Biochemist: The target is L-2,4-diaminobutyric acid acetyltransferase from Neptunomonas antarctica.

Target sequence: MYLNNVNLRTSSAKYTMAMNLTDLNFRSPLAEDGMAVNELIGRCPPLDTNSGYCNLLQCSDFSDTSIVAVTPDNEIVGFISGYLPPQRPETLFVWQVALDEKWRGKGLARQMLSDLFERQTNVSHLETTISPGNTASEHLFKRFFESQNMMVEKTVRFSRKTHFANKHPDEVLYRGGPD

Starting minibinder sequence: SNLSPIELIRLYKLQMKFGAKLKKEVKEPLDKEELTRRFKQFIKENGFSADEEDIKEVVERVYRRQQRR

Predicted starting complex, target first:
Amino acid sequence: MYLNNVNLRTSSAKYTMAMNLTDLNFRSPLAEDGMAVNELIGRCPPLDTNSGYCNLLQCSDFSDTSIVAVTPDNEIVGFISGYLPPQRPETLFVWQVALDEKWRGKGLARQMLSDLFERQTNVSHLETTISPGNTASEHLFKRFFESQNMMVEKTVRFSRKTHFANKHPDEVLYRGGPD
Amino acid sequence: SNLSPIELIRLYKLQMKFGAKLKKEVKEPLDKEELTRRFKQFIKENGFSADEEDIKEVVERVYRRQQRR
Repeated sequence: MYLNNVNLRTSSAKYTMAMNLTDLNFRSPLAEDGMAVNELIGRCPPLDTNSGYCNLLQCSDFSDTSIVAVTPDNEIVGFISGYLPPQRPETLFVWQVALDEKWRGKGLARQMLSDLFERQTNVSHLETTISPGNTASEHLFKRFFESQNMMVEKTVRFSRKTHFANKHPDEVLYRGGPD
Repeated sequence: SNLSPIELIRLYKLQMKFGAKLKKEVKEPLDKEELTRRFKQFIKENGFSADEEDIKEVVERVYRRQQRR
């Protein structure tokens, strides 16, 4: 029976990796965060990856509608990208939510989403699209909308048949707001 | 309403914050008179003013949300 490395490091790593969310700094991303964000998303399957250039734009032109969670060691462990649709400027559309695996299940995404929404002084609505069966996203946004005392409308925004040529499930728009 | 579009958005954001605060702090539904009194104080504390018609509309929405609990 071999009692090397694995048992001790696993126990030690879990014990030393237990960090409070209050240790994290929430801020707008900067352009220099783009490739770190790309790498975070790349280690978050099954989340679709973006080009590095897309992440650079999210962290520059769209930085004010996005948020990162950063450790004291300057590691990016959470990222939410969003934008204000040009035809609905009172609305924050949330595109992606990515958390480092070690930080999942602690309420981090909901805290980041709440902080991001609060920062948007001229936004009264939050939207996202969710594929049916994505229970993690459904739970996150349901809890968020409830915590904000929002009314929620659901409509099929992109249908499997009409928009995806039957290659992808429906994308359902969740629109939360005051009424 | 005499509020600009931006001011209306801010009023609606305050409406949602107020509703969330009530859910945390108040266990029983409040009547419209008490909601009006509390909302007027809440927006004053947040540096915002609105006329009676806009306040009434917010109170109606918050009141309806209480009835769904």

Structural biologist: All the structures and effects on binding we discuss are computed predictions, not measurements.

Biochemist: The first trial puts R61A into the binder. What happens?

Structural biologist: It is predicted to be damaging. Arg61, on the binder's third helix, rests against the target's Asp179. With alanine, the binder has no reliable placement, plausibly because it loses a long, positive side chain beside that acid. The starting sequence remains the working design.

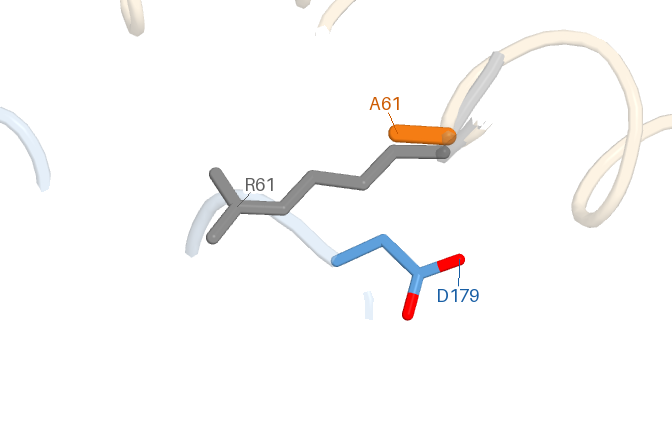
R61A beside target Asp179, with the old side chain gray, the new one orange and the target's residues blue. The close-ups each come from a single predicted structure, whose polar contacts are dashed; the text follows the consensus of the predictions, so the two can differ.

Biochemist: What about I6K with K21Q?

Structural biologist: The pair is predicted to be advantageous and enters the working design. Both sit on the first helix. Residue 6 only grazes target Asn122 before and after, and residue 21 has no lasting partner. Elsewhere, binder Lys13 shifts its packing from target Phe117 to Val123, while binder Arg10 loses its hydrogen bond to target Asn122 and binder Arg65 its packing against target Asn149. These contacts don't explain the gain.

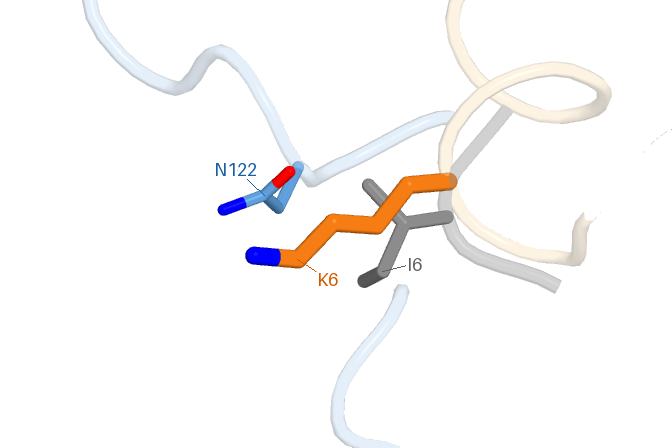
I6K beside target Asn122.

Biochemist: How does K23P fare?

Structural biologist: This mutation is predicted to be damaging, so Lys23 stays. From the binder's first helix, it hydrogen-bonds to the backbone of target Glu146. Proline cannot donate that bond and tends to distort helices, which may be why no convincing complex emerges.

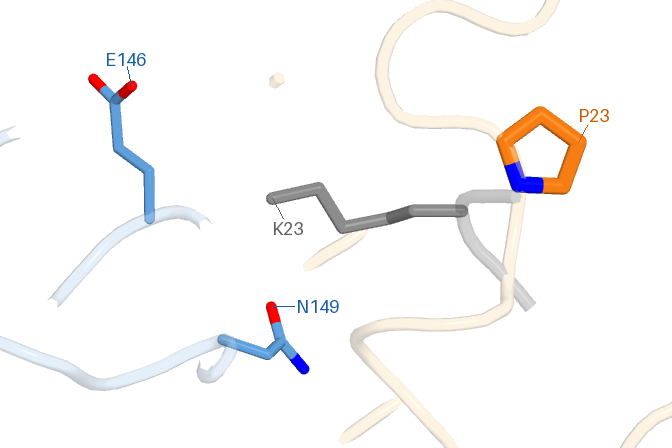
K23P with target Glu146 and Asn149.

Biochemist: And M16L together with E57L?

Structural biologist: They are predicted to be advantageous, and both carry forward. On the binder's first helix, Met16 lies against target Ser124, Met150, Gly177 and Pro178. Leucine gives up Gly177 and gains Phe117, so its branched shape may suit this largely nonpolar patch. Binder Lys13 also resumes packing against target Phe117. Residue 57, on the third helix, has no persistent contact either way, but the credit can't be assigned to one mutation.

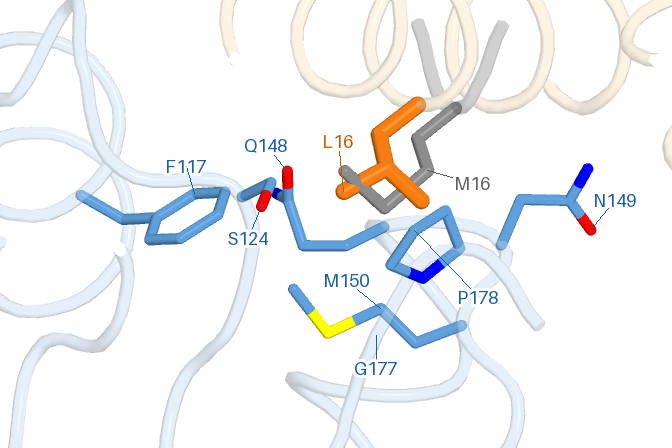
M16L among target Phe117, Ser124, Met150, Gly177 and Pro178.

Biochemist: What do K13Y and L16Y do?

Structural biologist: They are predicted to be severely damaging, and neither is kept. Binder Lys13 hydrogen-bonds to the backbone of target Phe117, Gln120 and Val123. Tyrosine cannot mimic an ammonium group among carbonyls, and another ring may crowd the patch that binder Leu16 occupies. Either could explain why the binder's placement becomes uncertain.

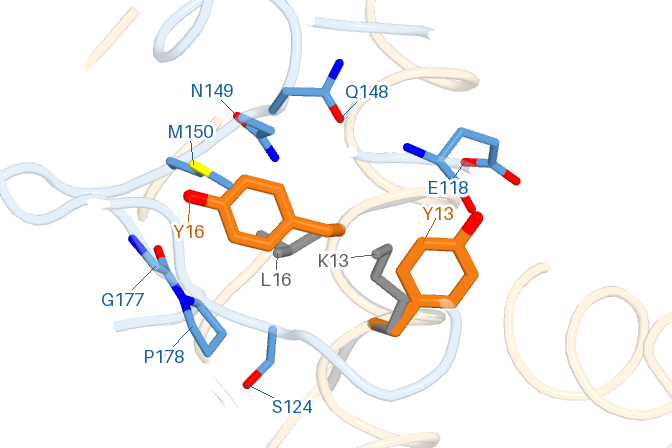
K13Y and L16Y overlaid on the earlier design's pose, near target Glu118, Ser124, Met150 and Pro178.

Biochemist: What comes of R65M?

Structural biologist: It is predicted to be highly damaging, so the arginine stays. Arg65, on the binder's third helix, lies along target Asn149 and Met151 and hydrogen-bonds to the Met150 backbone. Methionine yields no dependable complex. It offers length without charge or a hydrogen-bond donor, suggesting that the polar tip matters.

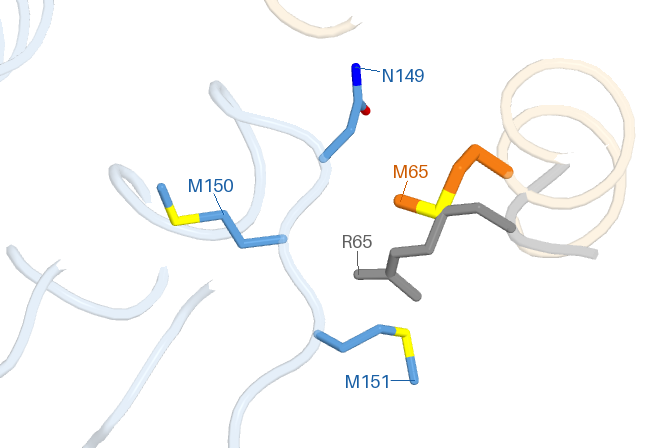
R65M with target Asn149, Met150 and Met151.

Biochemist: Suppose the trial combines Y12L and K13Q.

Structural biologist: That combination is predicted to be strongly damaging and is dropped. Tyr12, on the binder's first helix, leans on target Pro178, a favorable pairing of rings that leucine cannot reproduce. Glutamine at 13 is shorter than lysine and neutral, so it may hold the target's backbone poorly. The new arrangement is too uncertain to show contacts.

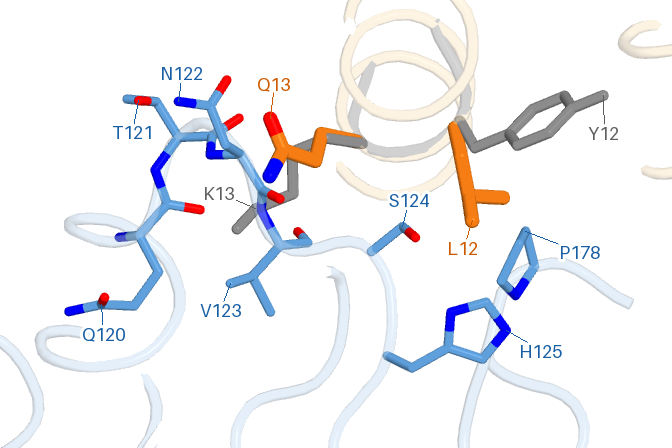
Y12L and K13Q overlaid on the earlier design's pose, near target Gln120, Val123 and Pro178.

Biochemist: How about L16M with K23S?

Structural biologist: These are predicted to be tolerated, with essentially no change, and the working design stays as it is. Methionine keeps leucine's partners and adds target Gly177. Serine loses the bond to target Glu146 and only brushes Asn149. Unless the mutations offset each other, that bond is dispensable, which points to helix distortion as proline's problem at 23.

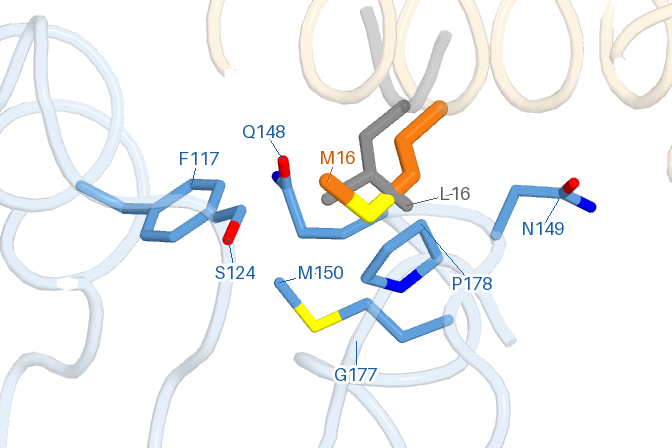
L16M among target Phe117, Ser124, Met150, Gly177 and Pro178.

Biochemist: What is the call on K6E plus Y12W?

Structural biologist: Together they are predicted to be very damaging, so both are discarded. Binder Lys6 has no stable contact at this stage, while Tyr12 meets target Pro178. The variant cannot be placed with confidence. Tryptophan may be too bulky there, or the charge reversal may be unfavorable; this trial can't separate them.

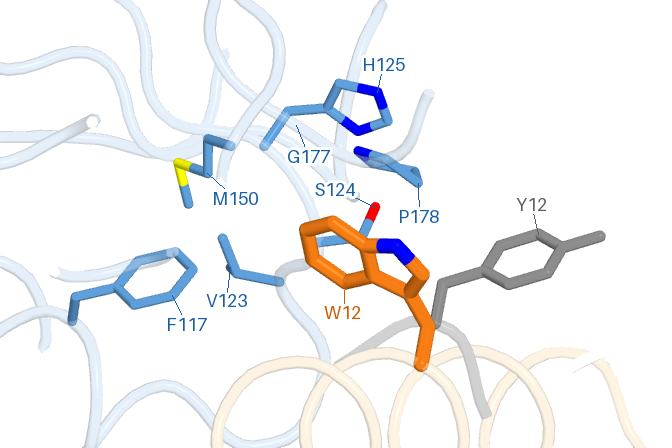
Y12W near target Ser124, His125, Met150 and Pro178.

Biochemist: And L16V with R68E?

Structural biologist: The pair is predicted to be damaging and is left behind. The binder shifts: valine touches target Gln148 instead of leucine's nonpolar patch, and glutamate loses the contact that Arg68, on the third helix, makes with target Met151. Binder Tyr12 gains hydrogen bonds to the target backbone at Gln148 and Asn149, but binder Gln15 and Lys23 lose theirs at Pro178 and Glu146. Valine may be too short to anchor the helix.

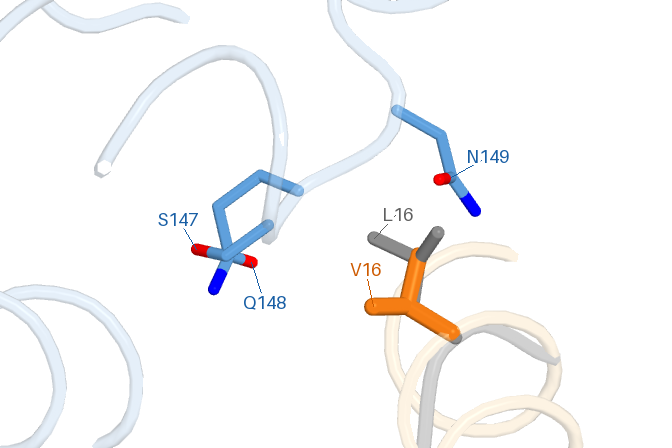
L16V with the old binder overlaid on the new pose, beside target Ser147, Gln148 and Asn149.

Biochemist: What does G19S do?

Structural biologist: It is predicted to be severely damaging, so glycine stays. Gly19, on the binder's first helix, just skims target Asn149, whereas serine hydrogen-bonds to it. An added bond doesn't explain the loss; perhaps even a small side chain interferes with the close approach there.

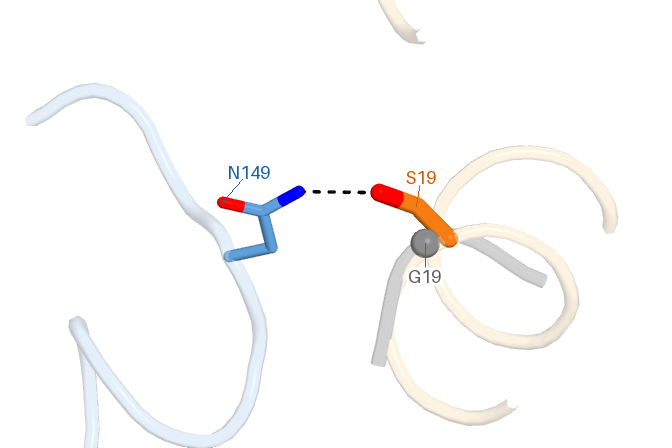
G19S beside target Asn149.

Biochemist: How do A20L and R68K turn out?

Structural biologist: They are predicted to be highly damaging and aren't retained. Ala20, on the binder's first helix, sits against target Gln148, and binder Arg68 against target Met151. The variant has no trustworthy placement. Leucine may overfill alanine's space, or lysine may cover the methionine less well.

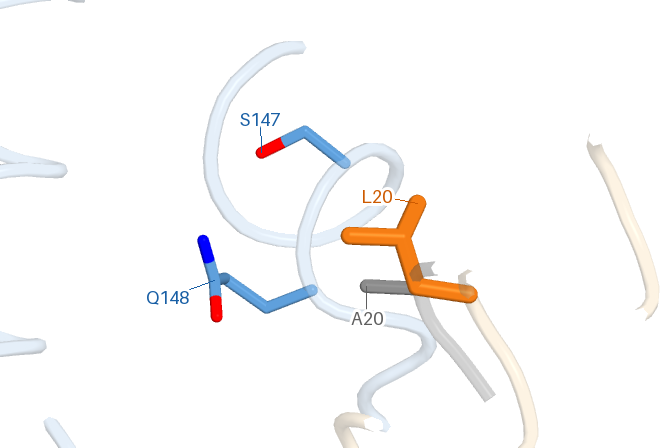
A20L beside target Ser147 and Gln148.

Biochemist: What about I9N?

Structural biologist: This mutation is predicted to be advantageous and joins the working design. Ile9, on the binder's first helix, contacts target Glu90, Asn122 and Val123. Asparagine keeps Glu90 and Asn122, and binder Lys6 now settles against that same Asn122. A bulky hydrophobic group may be a poor match for these mostly polar loop residues.

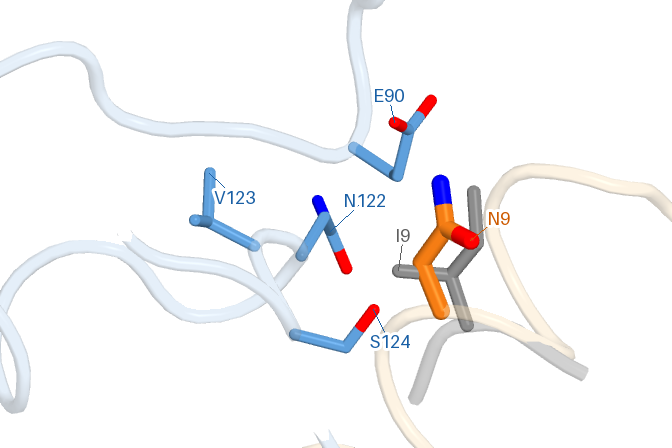
I9N with target Glu90, Asn122, Val123 and Ser124.

Biochemist: And E7Q combined with N9A?

Structural biologist: That pair is predicted to be advantageous too, and both are kept. Alanine still touches target Asn122 but leaves Glu90, and binder Ala20 loses contact with target Gln148. Residue 7, also on the first helix, has no regular partner in either form. Smaller size may be what suits position 9, though removing the negative charge at 7 could also contribute.

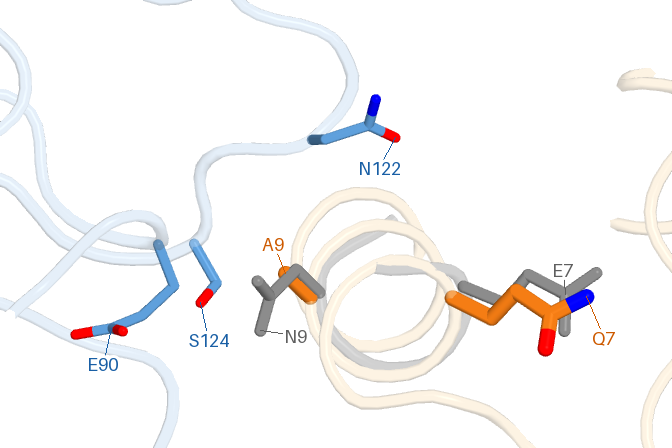
E7Q and N9A with target Glu90, Asn122 and Ser124.

Biochemist: What happens with K13F and Q15W?

Structural biologist: They are predicted to be strongly damaging, leaving the working design unchanged. Phenylalanine cannot make lysine's hydrogen bonds to target Phe117, Gln120 and Val123. Gln15, on the binder's first helix, touches target Pro178 and hydrogen-bonds to its backbone, a fit tryptophan may not manage. No clear binding arrangement remains.

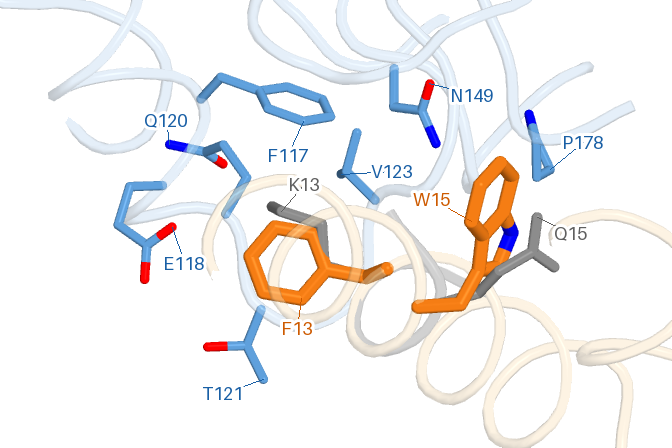
K13F and Q15W overlaid on the earlier design's pose, near target Phe117, Gln120, Val123 and Pro178.

Biochemist: And K13L with Q15G, at the same positions?

Structural biologist: These are also predicted to be very damaging and are set aside. Neither replacement can supply those side-chain hydrogen bonds, and glycine may loosen the helix. The binder's position is again unresolved, now without added rings, suggesting that lost polar contacts matter.

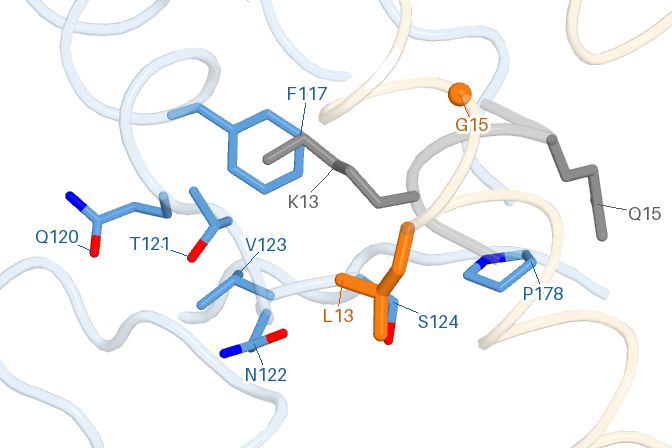
K13L and Q15G near target Phe117, Gln120, Val123 and Pro178.

Biochemist: Which design comes out best overall?

Structural biologist: The one carrying I6K, E7Q, I9A, M16L, K21Q and E57L relative to the start. Collectively they are predicted to be strongly advantageous, and the interface is modelled with confidence.

Final sequence: SNLSPKQLARLYKLQLKFGAQLKKEVKEPLDKEELTRRFKQFIKENGFSADEEDIKLVVERVYRRQQRR

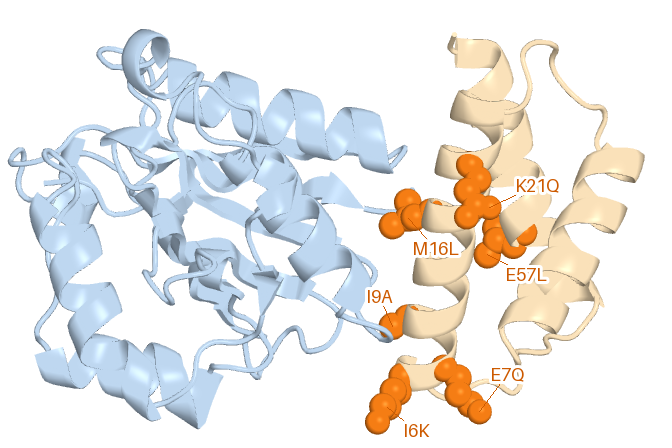
The whole final complex, with the target pale blue, the binder pale orange and side chains that differ from the start as orange spheres.

Biochemist: So what does this target want from a binder?

Structural biologist: The predictions favor a first helix with lysine at 13, bonding to the target backbone at Phe117, Gln120 and Val123, and leucine or methionine at 16, covering target Phe117, Met150 and Pro178. Binder Tyr12 and Gln15 engage that same proline, and binder Lys17 forms a salt bridge with target Glu118. On the third helix, they favor arginines: 61 and 64 pair with target Asp179, 65 grips the stretch from Asn149 to Met151, and 68 rests on Met151.

They also favor small residues at binder positions 9, 19 and perhaps 20. They argue against removing arginine at 61 or 65, and against serine at 19 or proline at 23. Replacing binder Tyr12, Lys13, Gln15 or Arg68, or putting valine or tyrosine at 16, also looks best avoided, although that evidence comes only from paired mutations.